# A nanobody against enhancer of rudimentary homolog

The target is enhancer of rudimentary homolog, from Chlorellaceae.

Target sequence: MSLEDKRHTIVLLQTGRDKSSRTFSDFDSTADALTGICSMYEKLLRELNPHLAEMTYELDDLFAYLDRLPEVSMLIYDPSLDAYTPHTRAWVKKAALAQLQGLAAPMR

Starting nanobody, numbered sequentially: DVQLQASGGGSVQAGGSLRLSCVASQNVSSFLILGWYRQVPGSQRERVALIFGEDPEYAGSVEGRFTISRDNAKNSIYLQMNNLKPEDSAVYYCRAHNALIYWGQGTQVTVSS

Predicted complex (target, then binder):
């Protein structure tokens, strides 16, 4: 595991049209933040069917959900800049695909 | 257990129309995502249209020609297919997703030039 994989990451979300649905969450790493995005979708699925012991979804289902949120982005700490860099919904989707496929994020 | 029954396939000349139907064994309003997929032999199943909540979405190849809809009173999902092309020939499957994924058995659509 690369030391760069432990970059502190903030997830910015807006889940409804009302600005009161804006939230943020922070994570010790980008990998944890991406897992958190998947867990948010999984929580929605569990709420729709609370008796299920198992759940199944395809990546395209997650992406359809993310595309309907008014805001999905990440701020990832870059120690060389001592600053957070912004990452769009499109980047988040690509990174989630890579993580679910079991690929290590390539060093940039 | 959820069952989906697809029907409405058939043969039609290019430029024609067909309407596919899919009847669910429980309320279709209980699903987060409802959709139609199609598959030709030797290829992966591809998504044609979906409804997420109230919002439809379409593959680029069918946008403007196909319309997905839902009738909660009849527990049914529909795909209206207009201006059909030979490339639209496939087995069409309806799909429903809440926490598990459920598929219909498929209905054949054949479009002759």
């Amino acid at each position: 595991m690369s030391l760069e994989d432990k970059r502190h990451t903030i997830v910015l979300l807006q889940t409804g049209r009302d600005k009161s649905s804006r939230t943020f969450s922070d994570f010790d790493s980008t990998a944890d933040a991406l897992t958190g995005i998947c867990s948010m979708y999984e929580k929605l699925l569990r709420e729709l069917n609370p008796h299920l012991a198992e759940m199944t979804y395809e990546l395209d289902d997650l992406f359809a959900y993310l595309d309907r949120l008014p805001e999905v982005s990440m701020l990832i700490y870059d120690p060389s800049l001592d600053a957070y860099t912004p990452h769009t919904r499109a980047w988040v989707k690509k990174a989630a695909l890579a993580q679910l496929q079991g690929l290590a994020a390539p060093m940039r | 257990d959820v069952q989906l029954q697809a029907s409405g396939g058939g043969s039609v000349q290019a430029g024609g129309s067909l309407r596919l139907s899919c009847v669910a064994s429980q309320n279709v309003s209980s699903f987060l995502i409802l959709g139609w997929y199609r598959q030709v032999p030797g290829s992966q199943r591809e998504r044609v249209a979906l409804i997420f909540g109230e919002d439809p979405e379409y593959a680029g190849s069918v946008e403007g020609r196909f319309t997905i809809s839902r009738d909660n009173a009849k527990n049914s999902i529909y795909l209206q297919m207009n201006n059909l092309k030979p490339e639209d020939s496939a087995v069409y499957y309806c799909r429903a997703h809440n926490a598990l994924i459920y598929w219909g058995q498929g209905t054949q659509v054949t479009v002759s030039s």

Every structure and binding outcome here was predicted by computation, and none was measured experimentally.

## CDR3 and CDR2

The first candidate made two substitutions in the nanobody's CDR3, His97Thr and Asn98Thr. The predicted outcome for binding was a decline. His97 had hydrogen-bonded to the target's Tyr41 and rested against Leu45, Tyr57 and Asp61, while Asn98 only grazed Leu45 and Asn49. The candidate had no reliable pose, and the loss could not be assigned to either change.

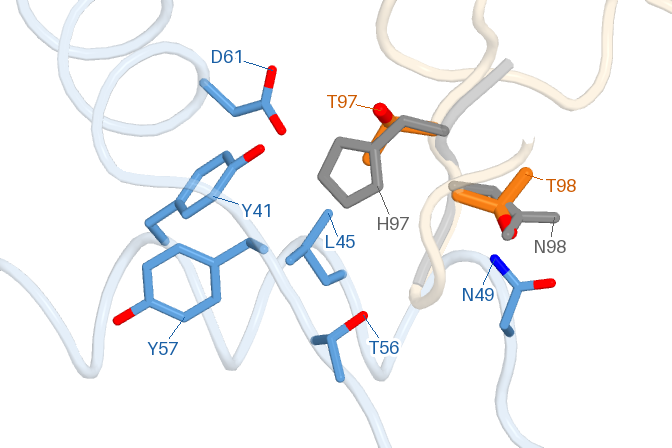
His97Thr and Asn98Thr near target Tyr41, Leu45 and Asn49, with old side chains gray, new ones orange and target residues blue. These views use one predicted model apiece and draw its polar contacts as dashes; the text counts only contacts that most of the models share.

The binder bearing Phe52Pro and Arg95Tyr was predicted to engage the target far less tightly than the baseline, still the starting design. Phe52 in CDR2 had lain against the target's helical Ala64, Tyr65 and Arg68, and Arg95 in CDR3 had formed salt bridges with its Glu58 and Asp61. Removing both a ring and a charge left no dependable pose.

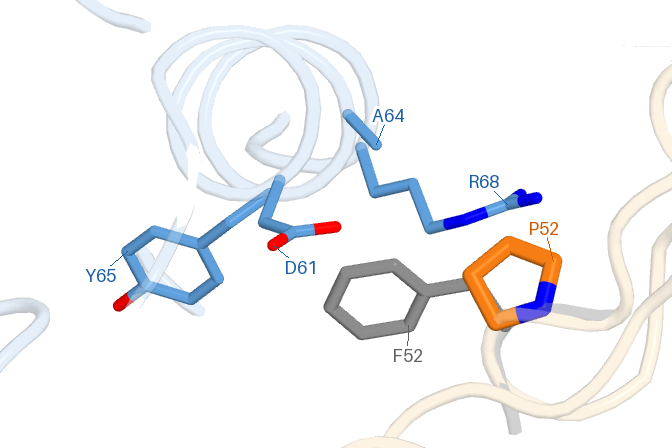
Phe52Pro overlaid on the earlier pose, near target Ala64, Tyr65 and Arg68.

Applied together, Asn98Thr and Ala99Gly were predicted to benefit binding, and this candidate became the baseline. Thr98 gained a backbone hydrogen bond to the target's Asn49. Gly99 gave up alanine's packing against Asn49 and Leu52 but kept the main-chain hydrogen bond with target Thr56.

Elsewhere, the binder's Asp55 and Glu57 lost polar links to target Arg68, Glu57 approached the like-charged Asp67, and Leu100 left target Met55. Glycine's flexibility may have let CDR3 settle well enough to outweigh these costs, though the two substitutions came as a pair.

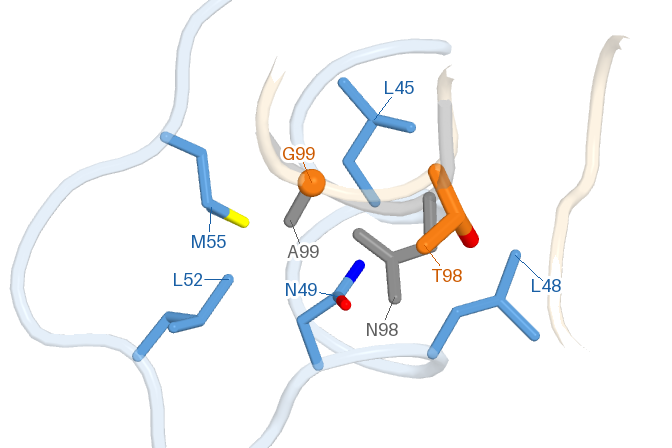
Asn98Thr and Ala99Gly beside target Leu45, Asn49 and Leu52.

## The patch around Tyr41

The Leu32Met variant, modelled with the target, appeared to be a much weaker binder. Leu32 in CDR1 had nestled against the target's Tyr41 and Leu48, whereas the variant could not be placed with confidence. Methionine is also hydrophobic, so the patch may prefer leucine's compact, branched shape.

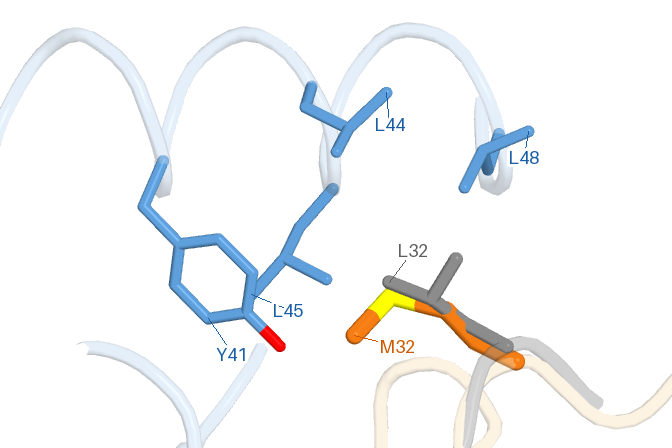
Leu32Met overlaid on the earlier pose, near target Tyr41 and Leu48.

The predicted affinity conferred by His97Thr exceeded that of the baseline, and the substitution was carried forward. Histidine had hydrogen-bonded to the target's Tyr41 and Thr56 backbone and packed against Tyr41, Leu45, Tyr57 and Asp61. Threonine merely brushed Thr56 and Asp61, so the contacts did not explain the gain.

This design differed from the first candidate only in having glycine at 99. The two threonines therefore seemed to depend on that neighbor.

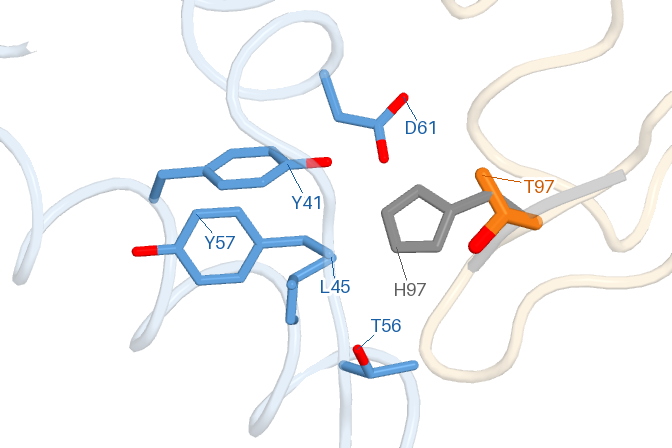
His97Thr among target Tyr41, Leu45, Thr56, Tyr57 and Asp61.

## The target's loop and acidic pair

Next came Leu100Tyr and Ile101His in CDR3. The predicted outcome was a steep decline. Leu100 had leaned on the target's Leu52, and Ile101 on its Thr56 and Glu58. No credible pose emerged, perhaps because more polar rings fitted poorly where aliphatic side chains had lain, though either change could have been responsible.

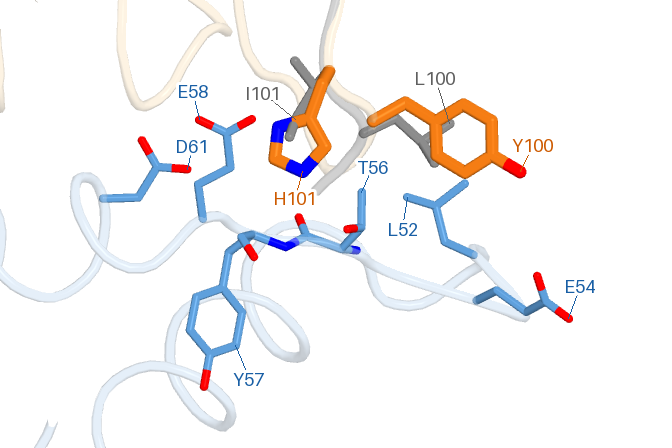
Leu100Tyr and Ile101His overlaid on the earlier pose, near target Leu52, Thr56 and Glu58.

The binder bearing Arg95Tyr alone was expected to hold the target far less tightly than the baseline. Neutral tyrosine could not reproduce arginine's salt bridges to the target's Glu58 and Asp61, and the pose became uncertain. This substitution might thus have been enough to account for the earlier loss with Phe52Pro.

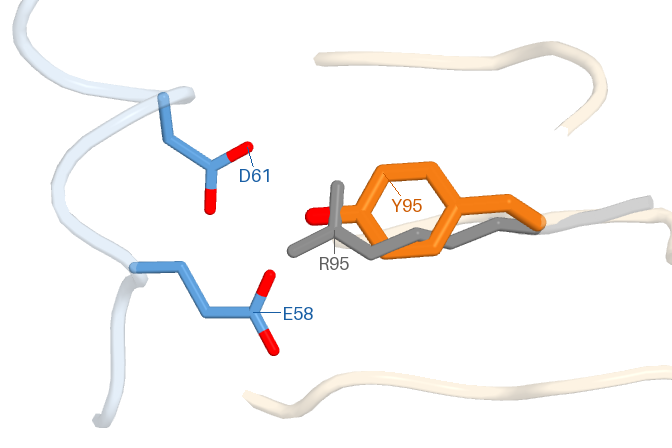
Arg95Tyr overlaid on the earlier pose, beside target Glu58 and Asp61.

Gly99Asp with Ile101Asn was predicted to be strongly detrimental. Gly99 had bonded backbone to backbone with the target's Thr56, and Ile101 had covered Thr56 and Glu58. The candidate lacked a trustworthy pose. Added negative charge near an acidic loop and the loss of hydrophobic packing were both plausible causes.

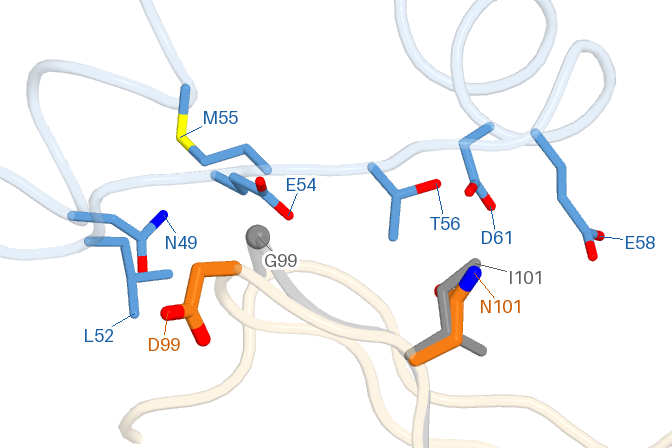
Gly99Asp and Ile101Asn overlaid on the earlier pose, near target Glu54, Thr56 and Glu58.

## The helical face and the neighboring CDR3 contacts

The Phe52Asp variant looked like a far weaker binder when modelled, with no settled pose. A small carboxylate had replaced the ring lying across the target's Ala64, Tyr65 and Arg68. Although aspartate can pair with arginine, this surface apparently called for broad nonpolar contact.

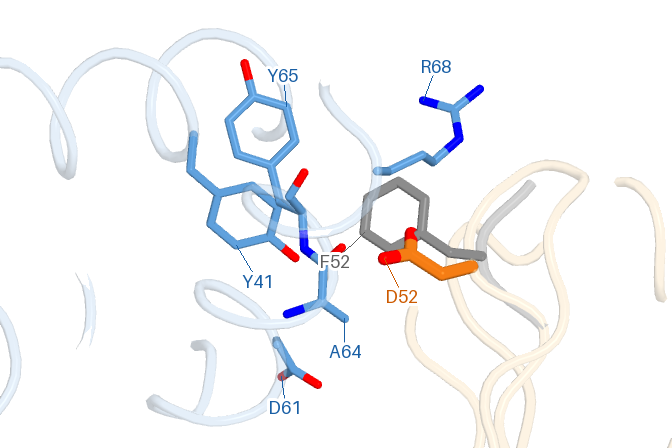
Phe52Asp overlaid on the earlier pose, near target Ala64, Tyr65 and Arg68.

The computed affinity with Phe52Ile and Thr97His trailed the baseline's by a wide margin, and the pose was unreliable. These changes removed the ring from the same target helix and enlarged a residue that had only skimmed target Thr56 and Asp61. His97 had previously been less favorable but compatible with a defined pose, suggesting that isoleucine was a poor stand-in for Phe52.

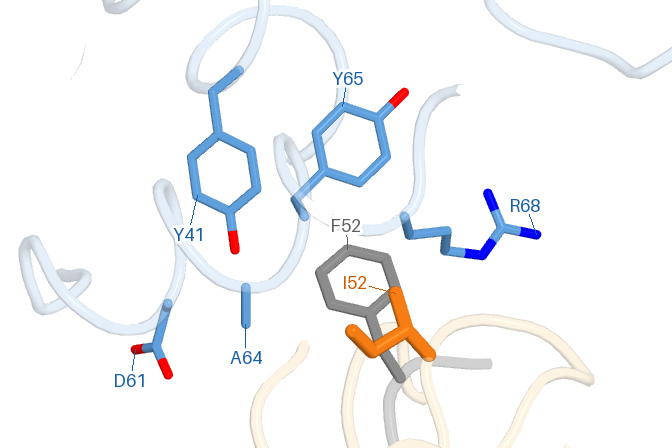
Phe52Ile near target Ala64, Tyr65 and Arg68.

Another candidate introduced Gly99Leu. The predicted result was a sharp drop in binding. Glycine's main-chain bond to the target's Thr56 gave way to a complex with no clear arrangement. A bulky side chain may have crowded the target's loop or restricted the shape of CDR3.

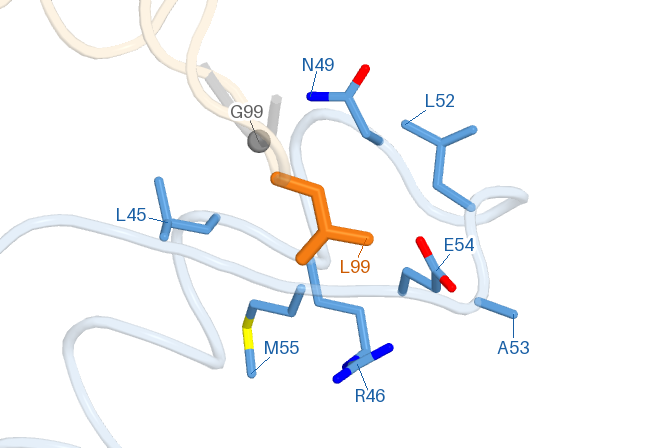
Gly99Leu near target Asn49, Leu52 and Met55.

With Arg95His, the binder was predicted to engage the target much less tightly, and it could not be positioned reliably. Histidine is shorter than arginine and mostly uncharged at neutral pH. Like tyrosine, it probably could not satisfy the target's Glu58 and Asp61.

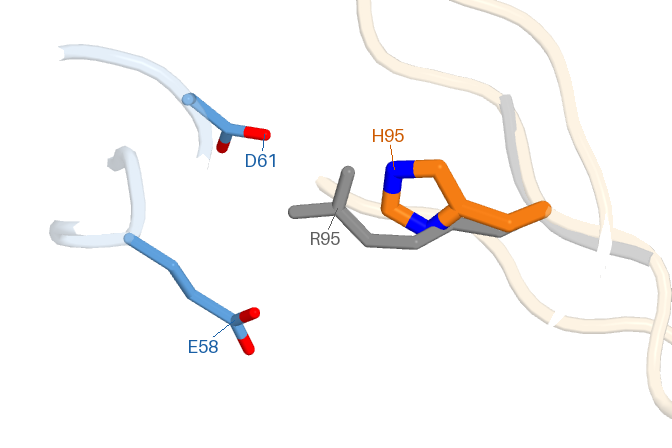
Arg95His overlaid on the earlier pose, beside target Glu58 and Asp61.

## Around the rim of the interface

Gly53Arg in CDR2 was predicted to be beneficial and joined the baseline. Glycine had made no consistent contact with the target, and arginine only just reached its Leu44. So faint a contact left the improvement largely unexplained.

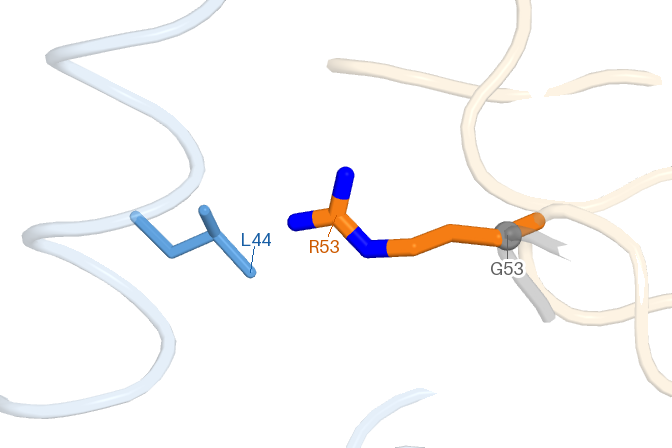
Gly53Arg near target Leu44.

The modelled Ile101Thr variant appeared to bind more weakly. Isoleucine had packed along the target's Thr56, Tyr57 and Glu58, while the smaller threonine made no lasting contact. The binder also lost Arg95's salt bridge to Glu58 and framework Arg47's hydrogen bond to the target's Asp60 backbone. Ile101 may therefore have helped hold nearby polar contacts in place.

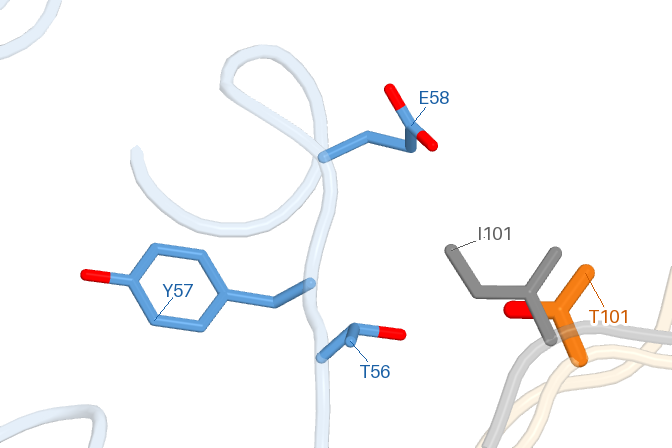
Ile101Thr beside target Thr56, Tyr57 and Glu58.

The predicted affinity conferred by Ile33Glu and Phe52Trp fell far below the baseline's, and the nanobody adopted a different pose. Ile33 in CDR1 had packed against the target's Asp61, but Glu33 only grazed Arg68. Trp52 retained contact with Arg68 while losing Ala64 and Tyr65. Repulsion from Asp61, an oversized ring, or both could have displaced the binder.

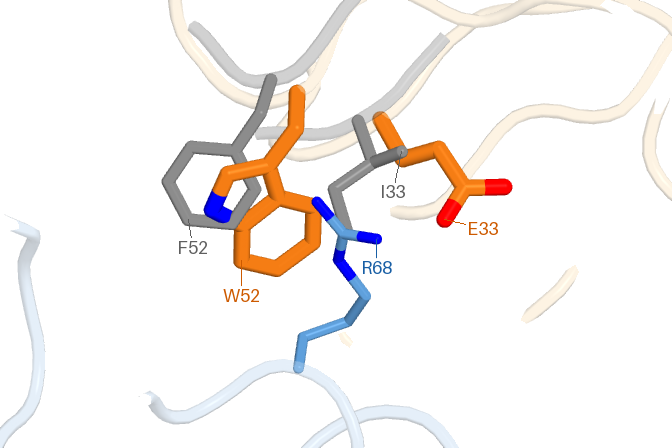
Ile33Glu and Phe52Trp near target Arg68, with the old binder overlaid on the new pose.

CDR2 then received Arg53Leu and Glu57Gln. Predicted binding was essentially unchanged, and the baseline stayed. Leu53 packed against the target's Arg68, where Arg53 had brushed Leu44. Gln57 gave up a salt bridge to Arg68 but escaped the like charge of Asp67, and it both packed against Ala64 and hydrogen-bonded to its backbone.

The binder's Tyr37 gained a hydrogen bond to target Asp60, and Phe52 reached Tyr41. Meanwhile, Arg47 lost its bond to Asp60, and Asp55 lost its backbone bond and packing with Arg68. These exchanges seemed to cancel.

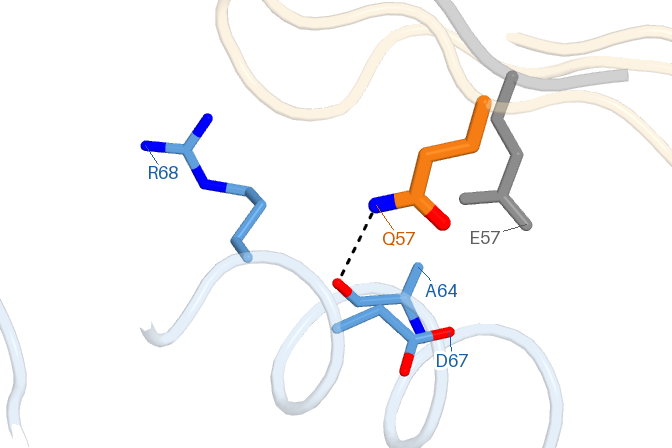
Glu57Gln among target Ala64, Asp67 and Arg68.

## What this target wants from a binder

The best design carried Gly53Arg, His97Thr, Asn98Thr and Ala99Gly. It was predicted to bind far better than the starting nanobody, with a confidently modelled interface.

Final sequence: DVQLQASGGGSVQAGGSLRLSCVASQNVSSFLILGWYRQVPGSQRERVALIFREDPEYAGSVEGRFTISRDNAKNSIYLQMNNLKPEDSAVYYCRATTGLIYWGQGTQVTVSS

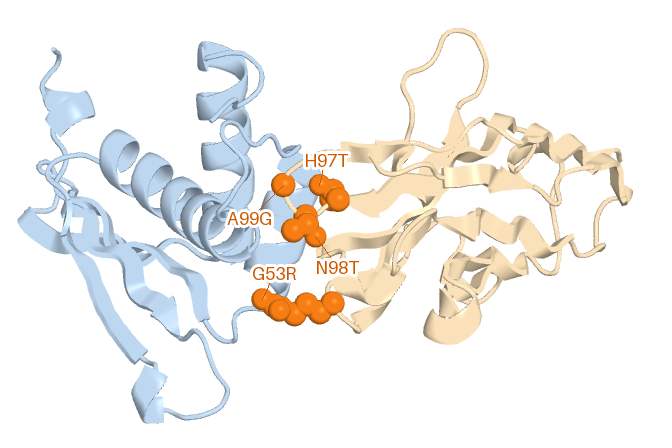
The final complex, with the target pale blue, the binder pale orange and side chains that differ from the start shown as orange spheres.

On the target's helical surface, the predictions favored leucine at binder position 32 against Tyr41 and Leu48, and phenylalanine at 52 across Ala64, Tyr65 and Arg68. Arginine at 95 supplied a long, positive side chain for the target's Glu58 and Asp61. The binder's Ile33, Arg47, Asp55 and Glu57 added contacts with target Asp61, Asp60 and Arg68.

Along the target's loop, the predictions favored threonines at binder positions 97 and 98 together with glycine at 99, with backbone hydrogen bonds to target Asn49 and Thr56. Aliphatic Leu100 and Ile101 completed that contact. Arginine at 53 was preferred to glycine, though leucine served about equally well when paired with Gln57.

The models argued against removing the charge at 95, adding bulk at 99, shrinking Ile101, or replacing Leu32 or Phe52, even with other hydrophobic residues. Candidates that added acidic side chains at 33, 52 or 99 also fared badly, although only the change at 52 was tested alone.